# Changing a nanobody against a WYL domain-containing protein

The target is a WYL domain-containing protein from Streptosporangiaceae, possibly a single domain of it.

Target sequence: MPIRTAIAERHRLEFSYKGLPRTVTPWALGITKDGVWRVRAAQVGGFSSSGRAGDDLPKLFDVAGMSGLVLLPEHFEVPLQYRQDDSAFVRLDIQL

Starting nanobody, numbered sequentially along the chain: EVQLVESGGGLVQAGGSLRLSCVASGIDISDDIMAWYRQPPGNERDWVATIYEDDTYYADSVKGRFTVSRDNAKNTLYLQMNSLEPEDTATYYCWDVEDLIWGQGTLVTVSS

Here is the predicted structure of the unmutated complex.
Amino acid sequence: MPIRTAIAERHRLEFSYKGLPRTVTPWALGITKDGVWRVRAAQVGGFSSSGRAGDDLPKLFDVAGMSGLVLLPEHFEVPLQYRQDDSAFVRLDIQL
Amino acid sequence: EVQLVESGGGLVQAGGSLRLSCVASGIDISDDIMAWYRQPPGNERDWVATIYEDDTYYADSVKGRFTVSRDNAKNTLYLQMNSLEPEDTATYYCWDVEDLIWGQGTLVTVSS
């Protein structure tokens, strides 16, 4: 599973989302309060419908809305501001 | 080759029941996180239900009417749909969340 591997080994991910290319650093994967599978990730490249690529603020991405998912060779460091047990998730599968 | 194949769709009157099946080949789904999604005509895919280990999760619109389950011996995911309503009309997709694999879909049409 590429997303789980990327979180476990701290790899960047690349995918298309809402028709735009995204490069992210994934922080957590699980089920959010609405029952949907999501990944919390900081976008570090590509385009965003909100207009800020490379913003340090993490977003929730709907896993079912991702296409062309690629695990990139680049690693990332755990962000200093990262905190475990993101309260958006009712069931965490894996986190940093 | 990994495939998910849905079946059990069809035409049913409102208030009726159907059971959908999703048979997996080339992969063992017994420990996988599995989900059902549906796509109403002209709309985006909507989440319906998820099974993760022994836990099940449902969209509010189907709680109490739909039940997701699996039979590990048959490598099959099920969706039991009771008290069907016309708004349940959609193509239903099985999704293996672990491997990011979708089935081809099975059409359910609920007539009034």

All structures and binding effects described here come from computation, not from laboratory measurement.

## 1. Y57H and L100V

The starting nanobody is the first parent sequence. Its Y57, in CDR2, rests against target I31, and its L100, in CDR3, grazes target P2, V63 and L69. Is this pair expected to enhance or reduce affinity?

Prediction: It is expected to reduce affinity, so the parent sequence stays. The variant has no reliable pose. Both side chains shrink, which may weaken nonpolar contact.

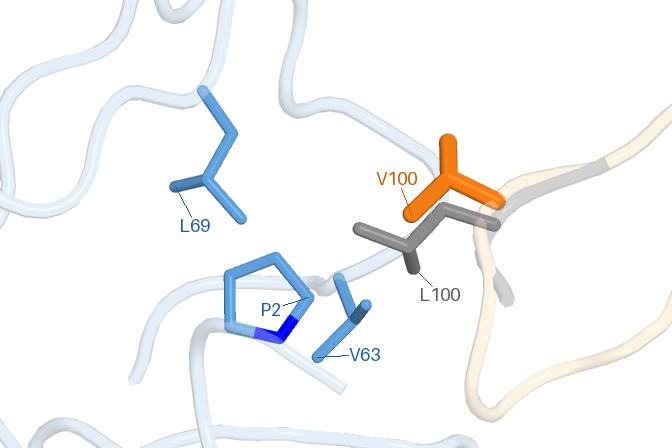
L100V is overlaid on the parent's pose near target P2, V63 and L69, with the old side chain gray, the new one orange and target residues blue. The close-ups each come from a single predicted structure, whose polar contacts are dashed; the text follows the consensus of the predictions, so the two can differ.

## 2. T50V and Y52Q

In the binder's CDR2, T50 brushes target I31, G35 and W37, while Y52 lies against target W37 and R91 and hydrogen-bonds to D93. With both changes, does the modelled binder hold on any differently?

Prediction: Yes, it loses hold, and neither change is kept. Valine removes a hydroxyl and glutamine replaces a ring, but without a dependable pose the cause is unclear.

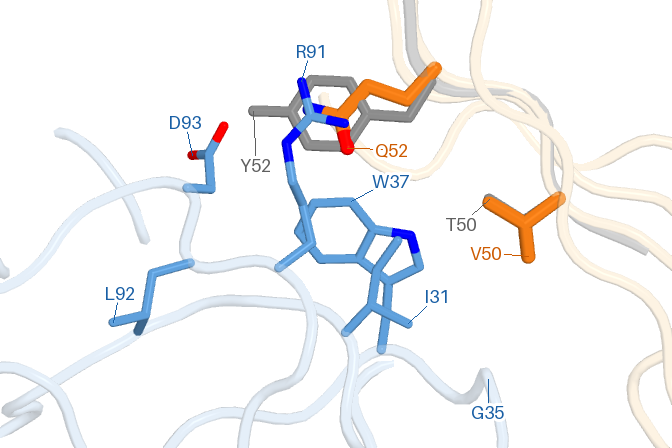
Y52Q and T50V are overlaid on the parent's pose near target I31, G35, W37, R91 and D93.

## 3. Y52D and W95F

Binder Y52 contacts target W37, R91 and D93, and W95 in CDR3 covers target V63 and A64. Does this variant enhance predicted binding?

Prediction: No, it reduces binding and is dropped. Its placement is uncertain. Phenylalanine may cover less of the nonpolar patch than tryptophan, though the new aspartate could also be responsible.

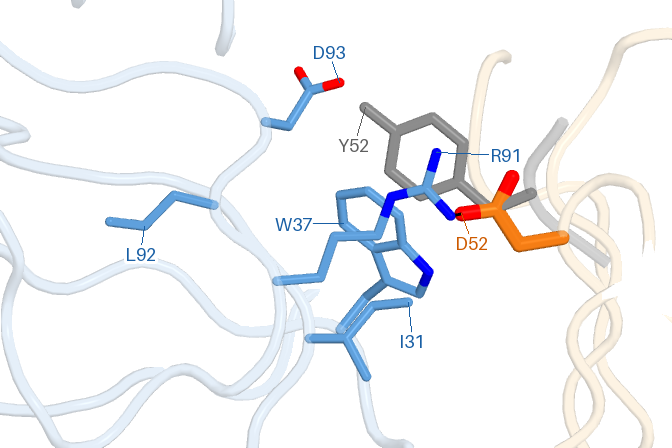
Y52D is shown with target I31, W37, R91 and D93.

## 4. Y57F and L100F

Binder Y57 meets target I31, and L100 lightly touches target P2, V63 and L69. True or false: phenylalanine at both positions would outperform the parent sequence in predicted binding.

Prediction: False, it would underperform, so the parent stays. No convincing complex emerges. The missing hydroxyl at 57 or the bulkier ring at 100 might be unfavorable.

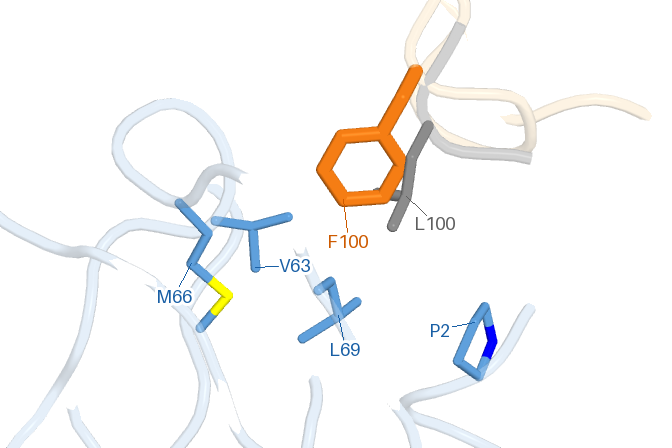
L100F is shown with target P2, V63, M66 and L69.

## 5. T50F and E53D

Binder T50 skims target I31, G35 and W37, and E53 in CDR2 forms a salt bridge with target R91. Is this variant predicted to be a poorer binder than the parent sequence?

Prediction: Yes, a poorer binder, and it is set aside. The pose is unresolved. A ring at 50 may crowd the target's strand, and aspartate keeps the charge at 53 but shortens its reach.

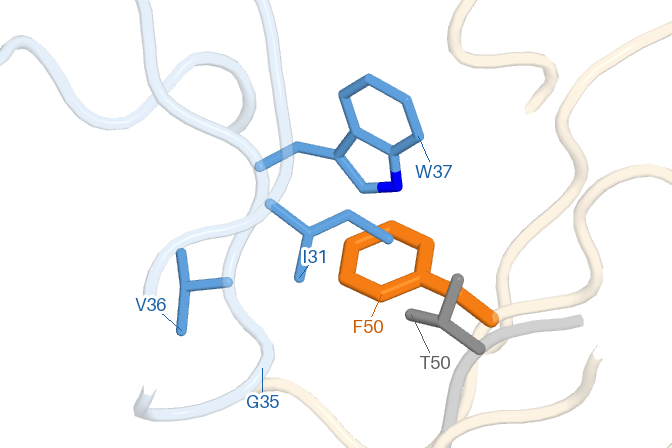
T50F is shown with target I31, G35, V36 and W37.

## 6. Y52H and E53D

Binder Y52 and E53 both engage target R91, with Y52 also reaching W37 and D93. Do these changes improve or worsen predicted binding?

Prediction: They worsen it and are discarded. The variant cannot be placed with confidence. E53D appears in both this loss and the previous one, but its partners prevent assigning it the blame.

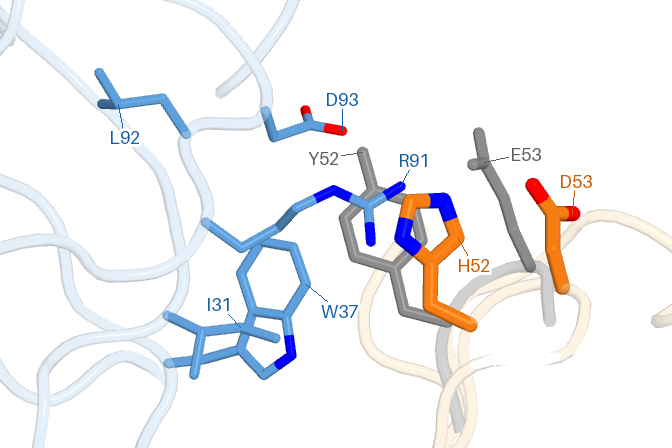
Y52H and E53D are overlaid on the parent's pose near target W37, R91 and D93.

## 7. D31S and E98D

Binder D31, in CDR1, has no lasting target contact, while E98 in CDR3 forms a salt bridge with target R4. Is this pair expected to raise or lower affinity?

Prediction: It is expected to lower affinity, leaving the parent unchanged. There is no trustworthy pose to inspect, but the shorter aspartate plausibly reaches R4 less easily.

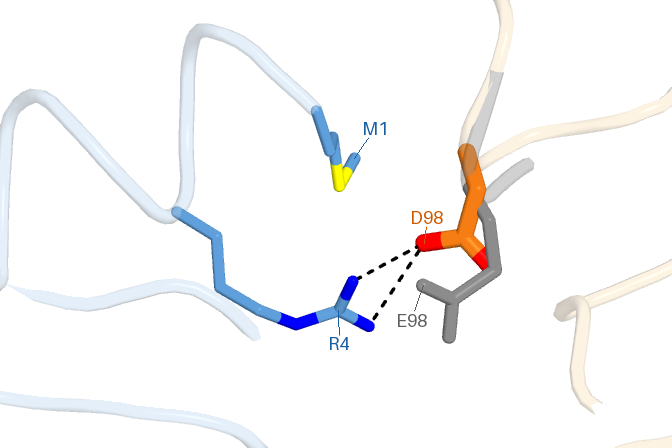
E98D is shown with target M1 and R4.

## 8. V97L

Binder V97, in CDR3, sits against target W37. With leucine there, does the modelled binder grip the target any differently?

Prediction: Yes, it holds on better, and this variant becomes the parent sequence. L97 keeps the W37 contact and also reaches target M1. The longer nonpolar side chain probably fills space that valine leaves open.

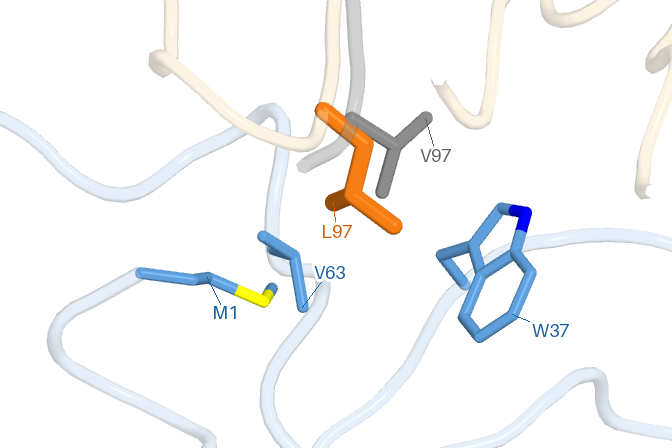
V97L is shown with target M1, W37 and V63.

## 9. D55N and Y57F

Binder D55, in CDR2, forms a salt bridge with target R91. In the current parent, Y57 hydrogen-bonds to that arginine and touches target I31. Does this variant enhance predicted binding?

Prediction: No, it greatly reduces binding and is dropped. No reliable pose remains. Removing a negative charge and a hydroxyl together probably deprives R91 of two polar partners.

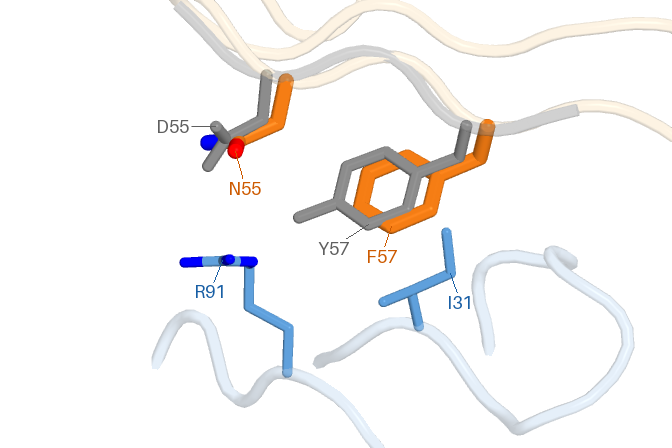
Y57F and D55N are shown with target I31 and R91.

## 10. T50V and D55N

Binder T50 now grazes target G35 and W37, and D55 pairs with target R91. True or false: this variant would beat the parent sequence in predicted binding.

Prediction: False, it would fall far short, so the parent stays. Its position on the target is uncertain. Both changes roughly preserve shape, suggesting that the hydroxyl, the charge or both matter.

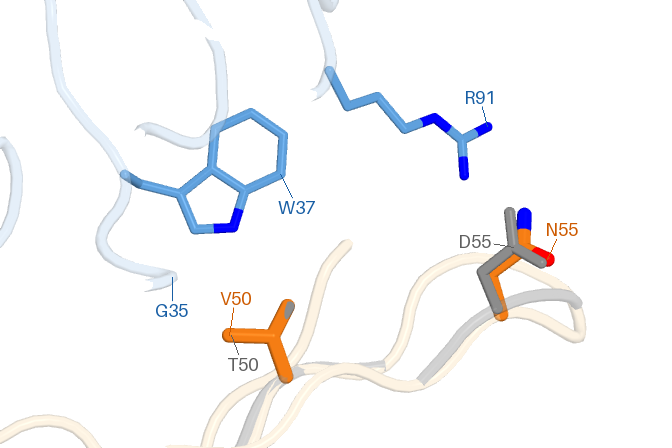
T50V and D55N are overlaid on the parent's pose near target G35, W37 and R91.

## 11. T50A and E53Y

Binder T50 lies lightly against target G35 and W37, and E53 makes a salt bridge to target R91. Is this variant predicted to bind more poorly than the parent sequence?

Prediction: Yes, much more poorly, and it is not kept. No credible complex forms. Alanine removes a hydroxyl and tyrosine trades charge for bulk, but their effects cannot be separated.

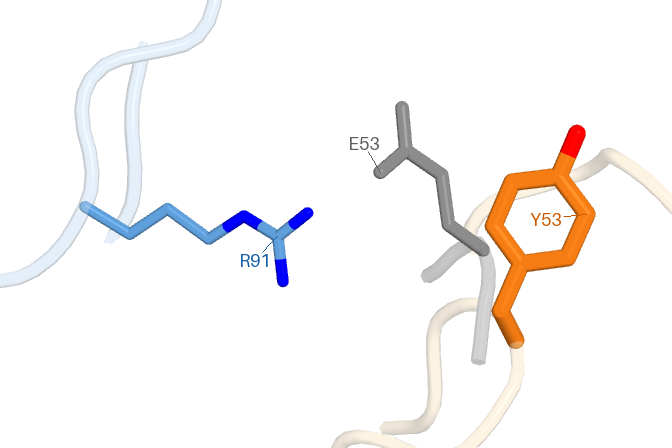
E53Y is shown with target R91.

## 12. I33N and D99N

Binder I33, in CDR1, leans on target W37, while D99 in CDR3 has no consistent target contact. Do these changes improve or worsen predicted binding?

Prediction: They improve it greatly, and the variant becomes the parent sequence. N33 still meets W37, and N99 makes no steady contact. Elsewhere, binder T50 gains a hydrogen bond to the target's G35 backbone, Y52 reaches target I31, and Y57 reaches G35. Binder Y57 loses its bond to target R91, and L100 leaves target L69. The binder seems to settle differently, though neither change can be credited alone.

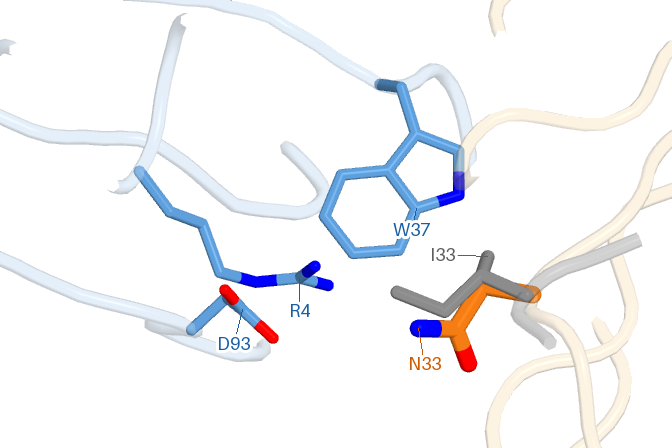
I33N is shown with target R4, W37 and D93.

## 13. D31S and Y52G

Binder D31 still has no stable target contact. Y52 touches target I31, W37 and R91 and hydrogen-bonds to D93. Is this pair expected to enhance or reduce affinity?

Prediction: It is expected to enhance affinity, and the variant becomes the parent sequence. S31 makes no steady contact, and G52 only brushes R91. Binder N33 gains a hydrogen bond to R91, while E53 loses its salt bridge. Removing the ring may let the arginine approach N33, although D31S could contribute too.

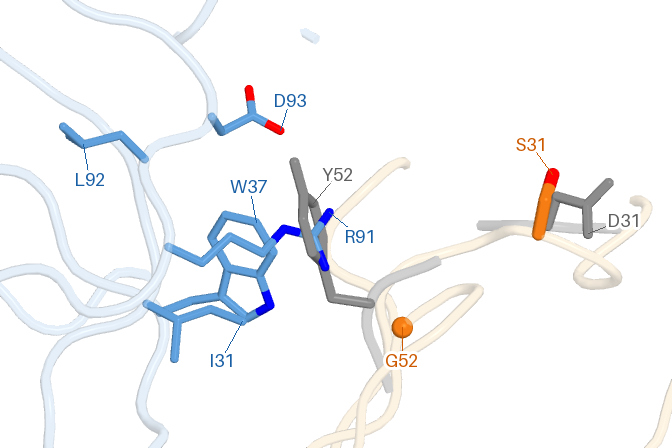
Y52G and D31S are shown with target I31, W37, R91 and D93.

## 14. N33I

Binder N33 rests on target W37 and hydrogen-bonds to R91. With isoleucine restored, does the modelled binder hold on any differently?

Prediction: Yes, it loses much of its hold, so N33 stays. I33 touches W37 but cannot hydrogen-bond to R91. Binder Y57 also loses target V90, and W95 loses target W37. This single change isolates the value of asparagine in this parent, where it probably both secures R91 and helps seat the other loops.

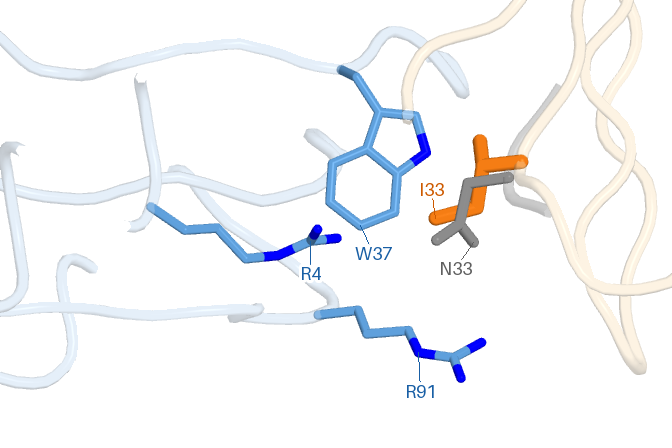
N33I is shown with target R4, W37 and R91.

## 15. N33I and D55T

Binder N33 contacts target W37, and both N33 and D55 bond to target R91. Does this variant enhance predicted binding?

Prediction: No, it sharply reduces binding and is discarded. I33 keeps only W37, T55 just grazes R91, and the same Y57 and W95 contacts disappear as in variant 14. Threonine cannot form the salt bridge, but N33I alone already causes a large loss, so the cost of D55T is unclear.

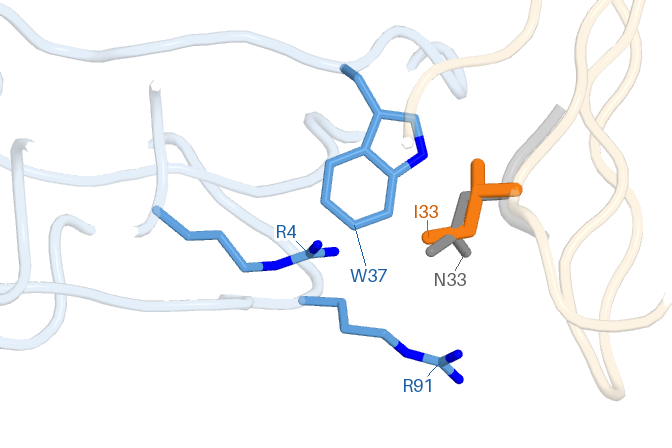
N33I is shown beside target R4, W37 and R91.

## 16. W95Y

Binder W95 spans target W37, V63 and A64. True or false: tyrosine here would outperform the parent sequence in predicted binding.

Prediction: False, it would do far worse, so W95 stays. Y95 retains only A64. Tryptophan's fused rings probably bridge the target's strand and helix in a way that a single ring cannot.

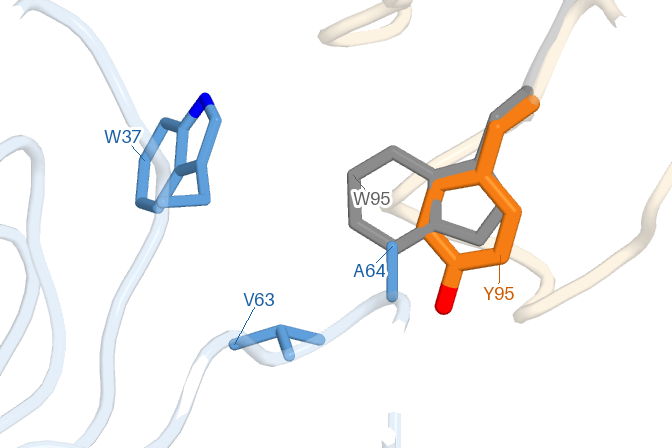
W95Y is shown with target W37, V63 and A64.

## 17. T50S and G52D

Binder T50 hydrogen-bonds to the backbone of target G35, and G52 has only slight contact with target R91. Is this variant predicted to be a poorer binder than the parent sequence?

Prediction: Yes, far poorer, and it is dropped. S50 keeps the backbone bond, and D52 touches target I31 and forms a salt bridge with R91. However, binder N33 and D55 lose their bonds to R91, and Y57 loses target V90. The new aspartate may draw the arginine from its existing partners, though T50S could share the cost.

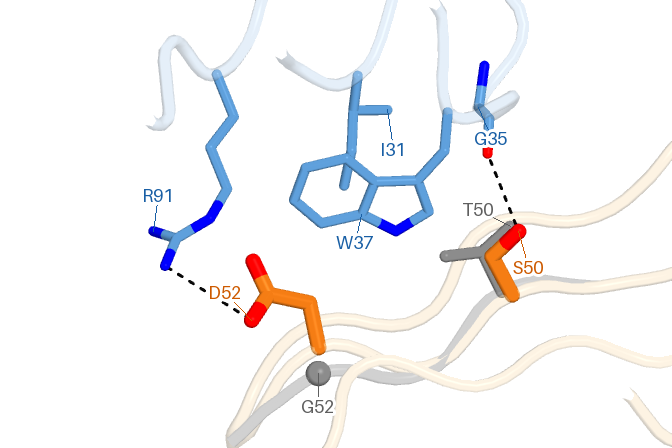
G52D and T50S are shown with target I31, G35, W37 and R91.

## 18. N33R and E98S

Binder N33 engages target W37 and R91, and E98 pairs with target R4. Do these changes improve or worsen predicted binding?

Prediction: They worsen it greatly, leaving the parent in place. The variant finds no dependable pose. Arginine at 33 may repel R91, while serine cannot balance the charge of R4.

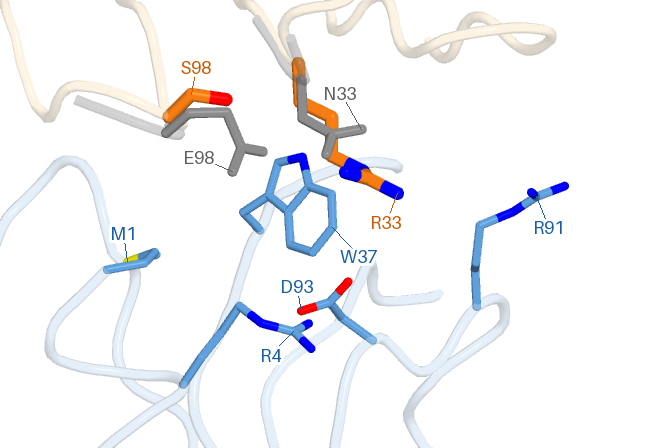
N33R and E98S are shown with target R4, W37 and R91.

## 19. W95D and E98F

Binder W95 covers target W37, V63 and A64, and E98 forms its salt bridge with target R4. Is this pair expected to raise or lower affinity?

Prediction: It is expected to lower affinity greatly and is not kept. The pose is unresolved. Both changes look mismatched, putting a charge against a nonpolar patch and a nonpolar ring beside an arginine.

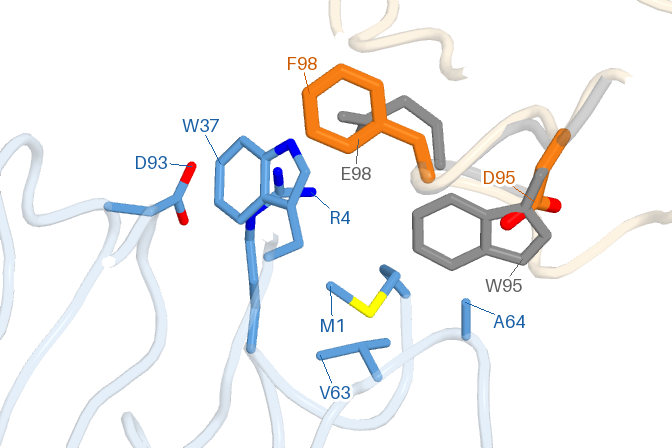
E98F and W95D are overlaid on the parent's pose near target R4, W37, V63 and A64.

## What the predictions favor

Variant 13 is the best overall, carrying D31S, I33N, Y52G, V97L and D99N. Its interface is confidently modelled, and it is predicted to bind far better than the starting nanobody.

Final sequence: EVQLVESGGGLVQAGGSLRLSCVASGIDISSDNMAWYRQPPGNERDWVATIGEDDTYYADSVKGRFTVSRDNAKNTLYLQMNSLEPEDTATYYCWDLENLIWGQGTLVTVSS

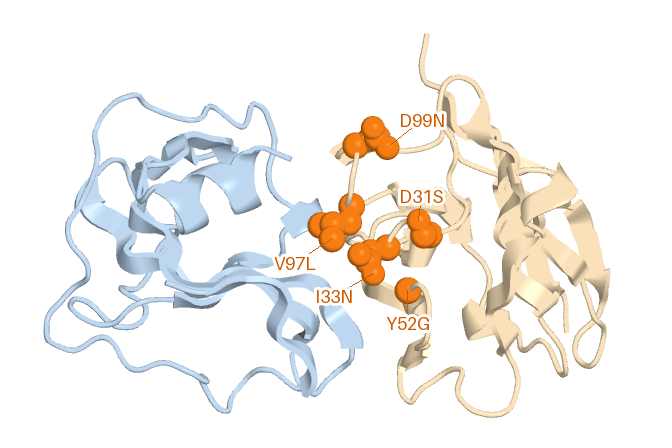
The final complex shows the target in pale blue and the binder in pale orange, with side chains that differ from the start as orange spheres.

The predictions favor broad nonpolar coverage of target W37, V63 and A64. Tryptophan at binder position 95 spans all three, and leucine at 97 covers W37, V63 and M1. Binder L100 adds contact with target P2. In the framework, never varied here, binder Y37 and W102 meet target A64, Y37 hydrogen-bonds to target D62, and W47 lies along target D34 to V36.

Around target R91, they favor asparagine at binder position 33 and aspartate at 55, with glycine at 52 apparently leaving room. Binder T50 offers a hydrogen bond to the target's G35 backbone, Y57 covers target I31, G35 and V90, and E98 pairs with target R4. Support is firmest for N33, W95 and L97, each tested by a single change. The other preferences are inferred from paired changes and contacts.

The predictions argue against a smaller ring at binder position 95 or isoleucine at 33. More tentatively, they disfavor removing the hydroxyl at 50, neutralizing 55, shortening or neutralizing 98, and placing a positive charge, or a competing acid at 52, beside target R91.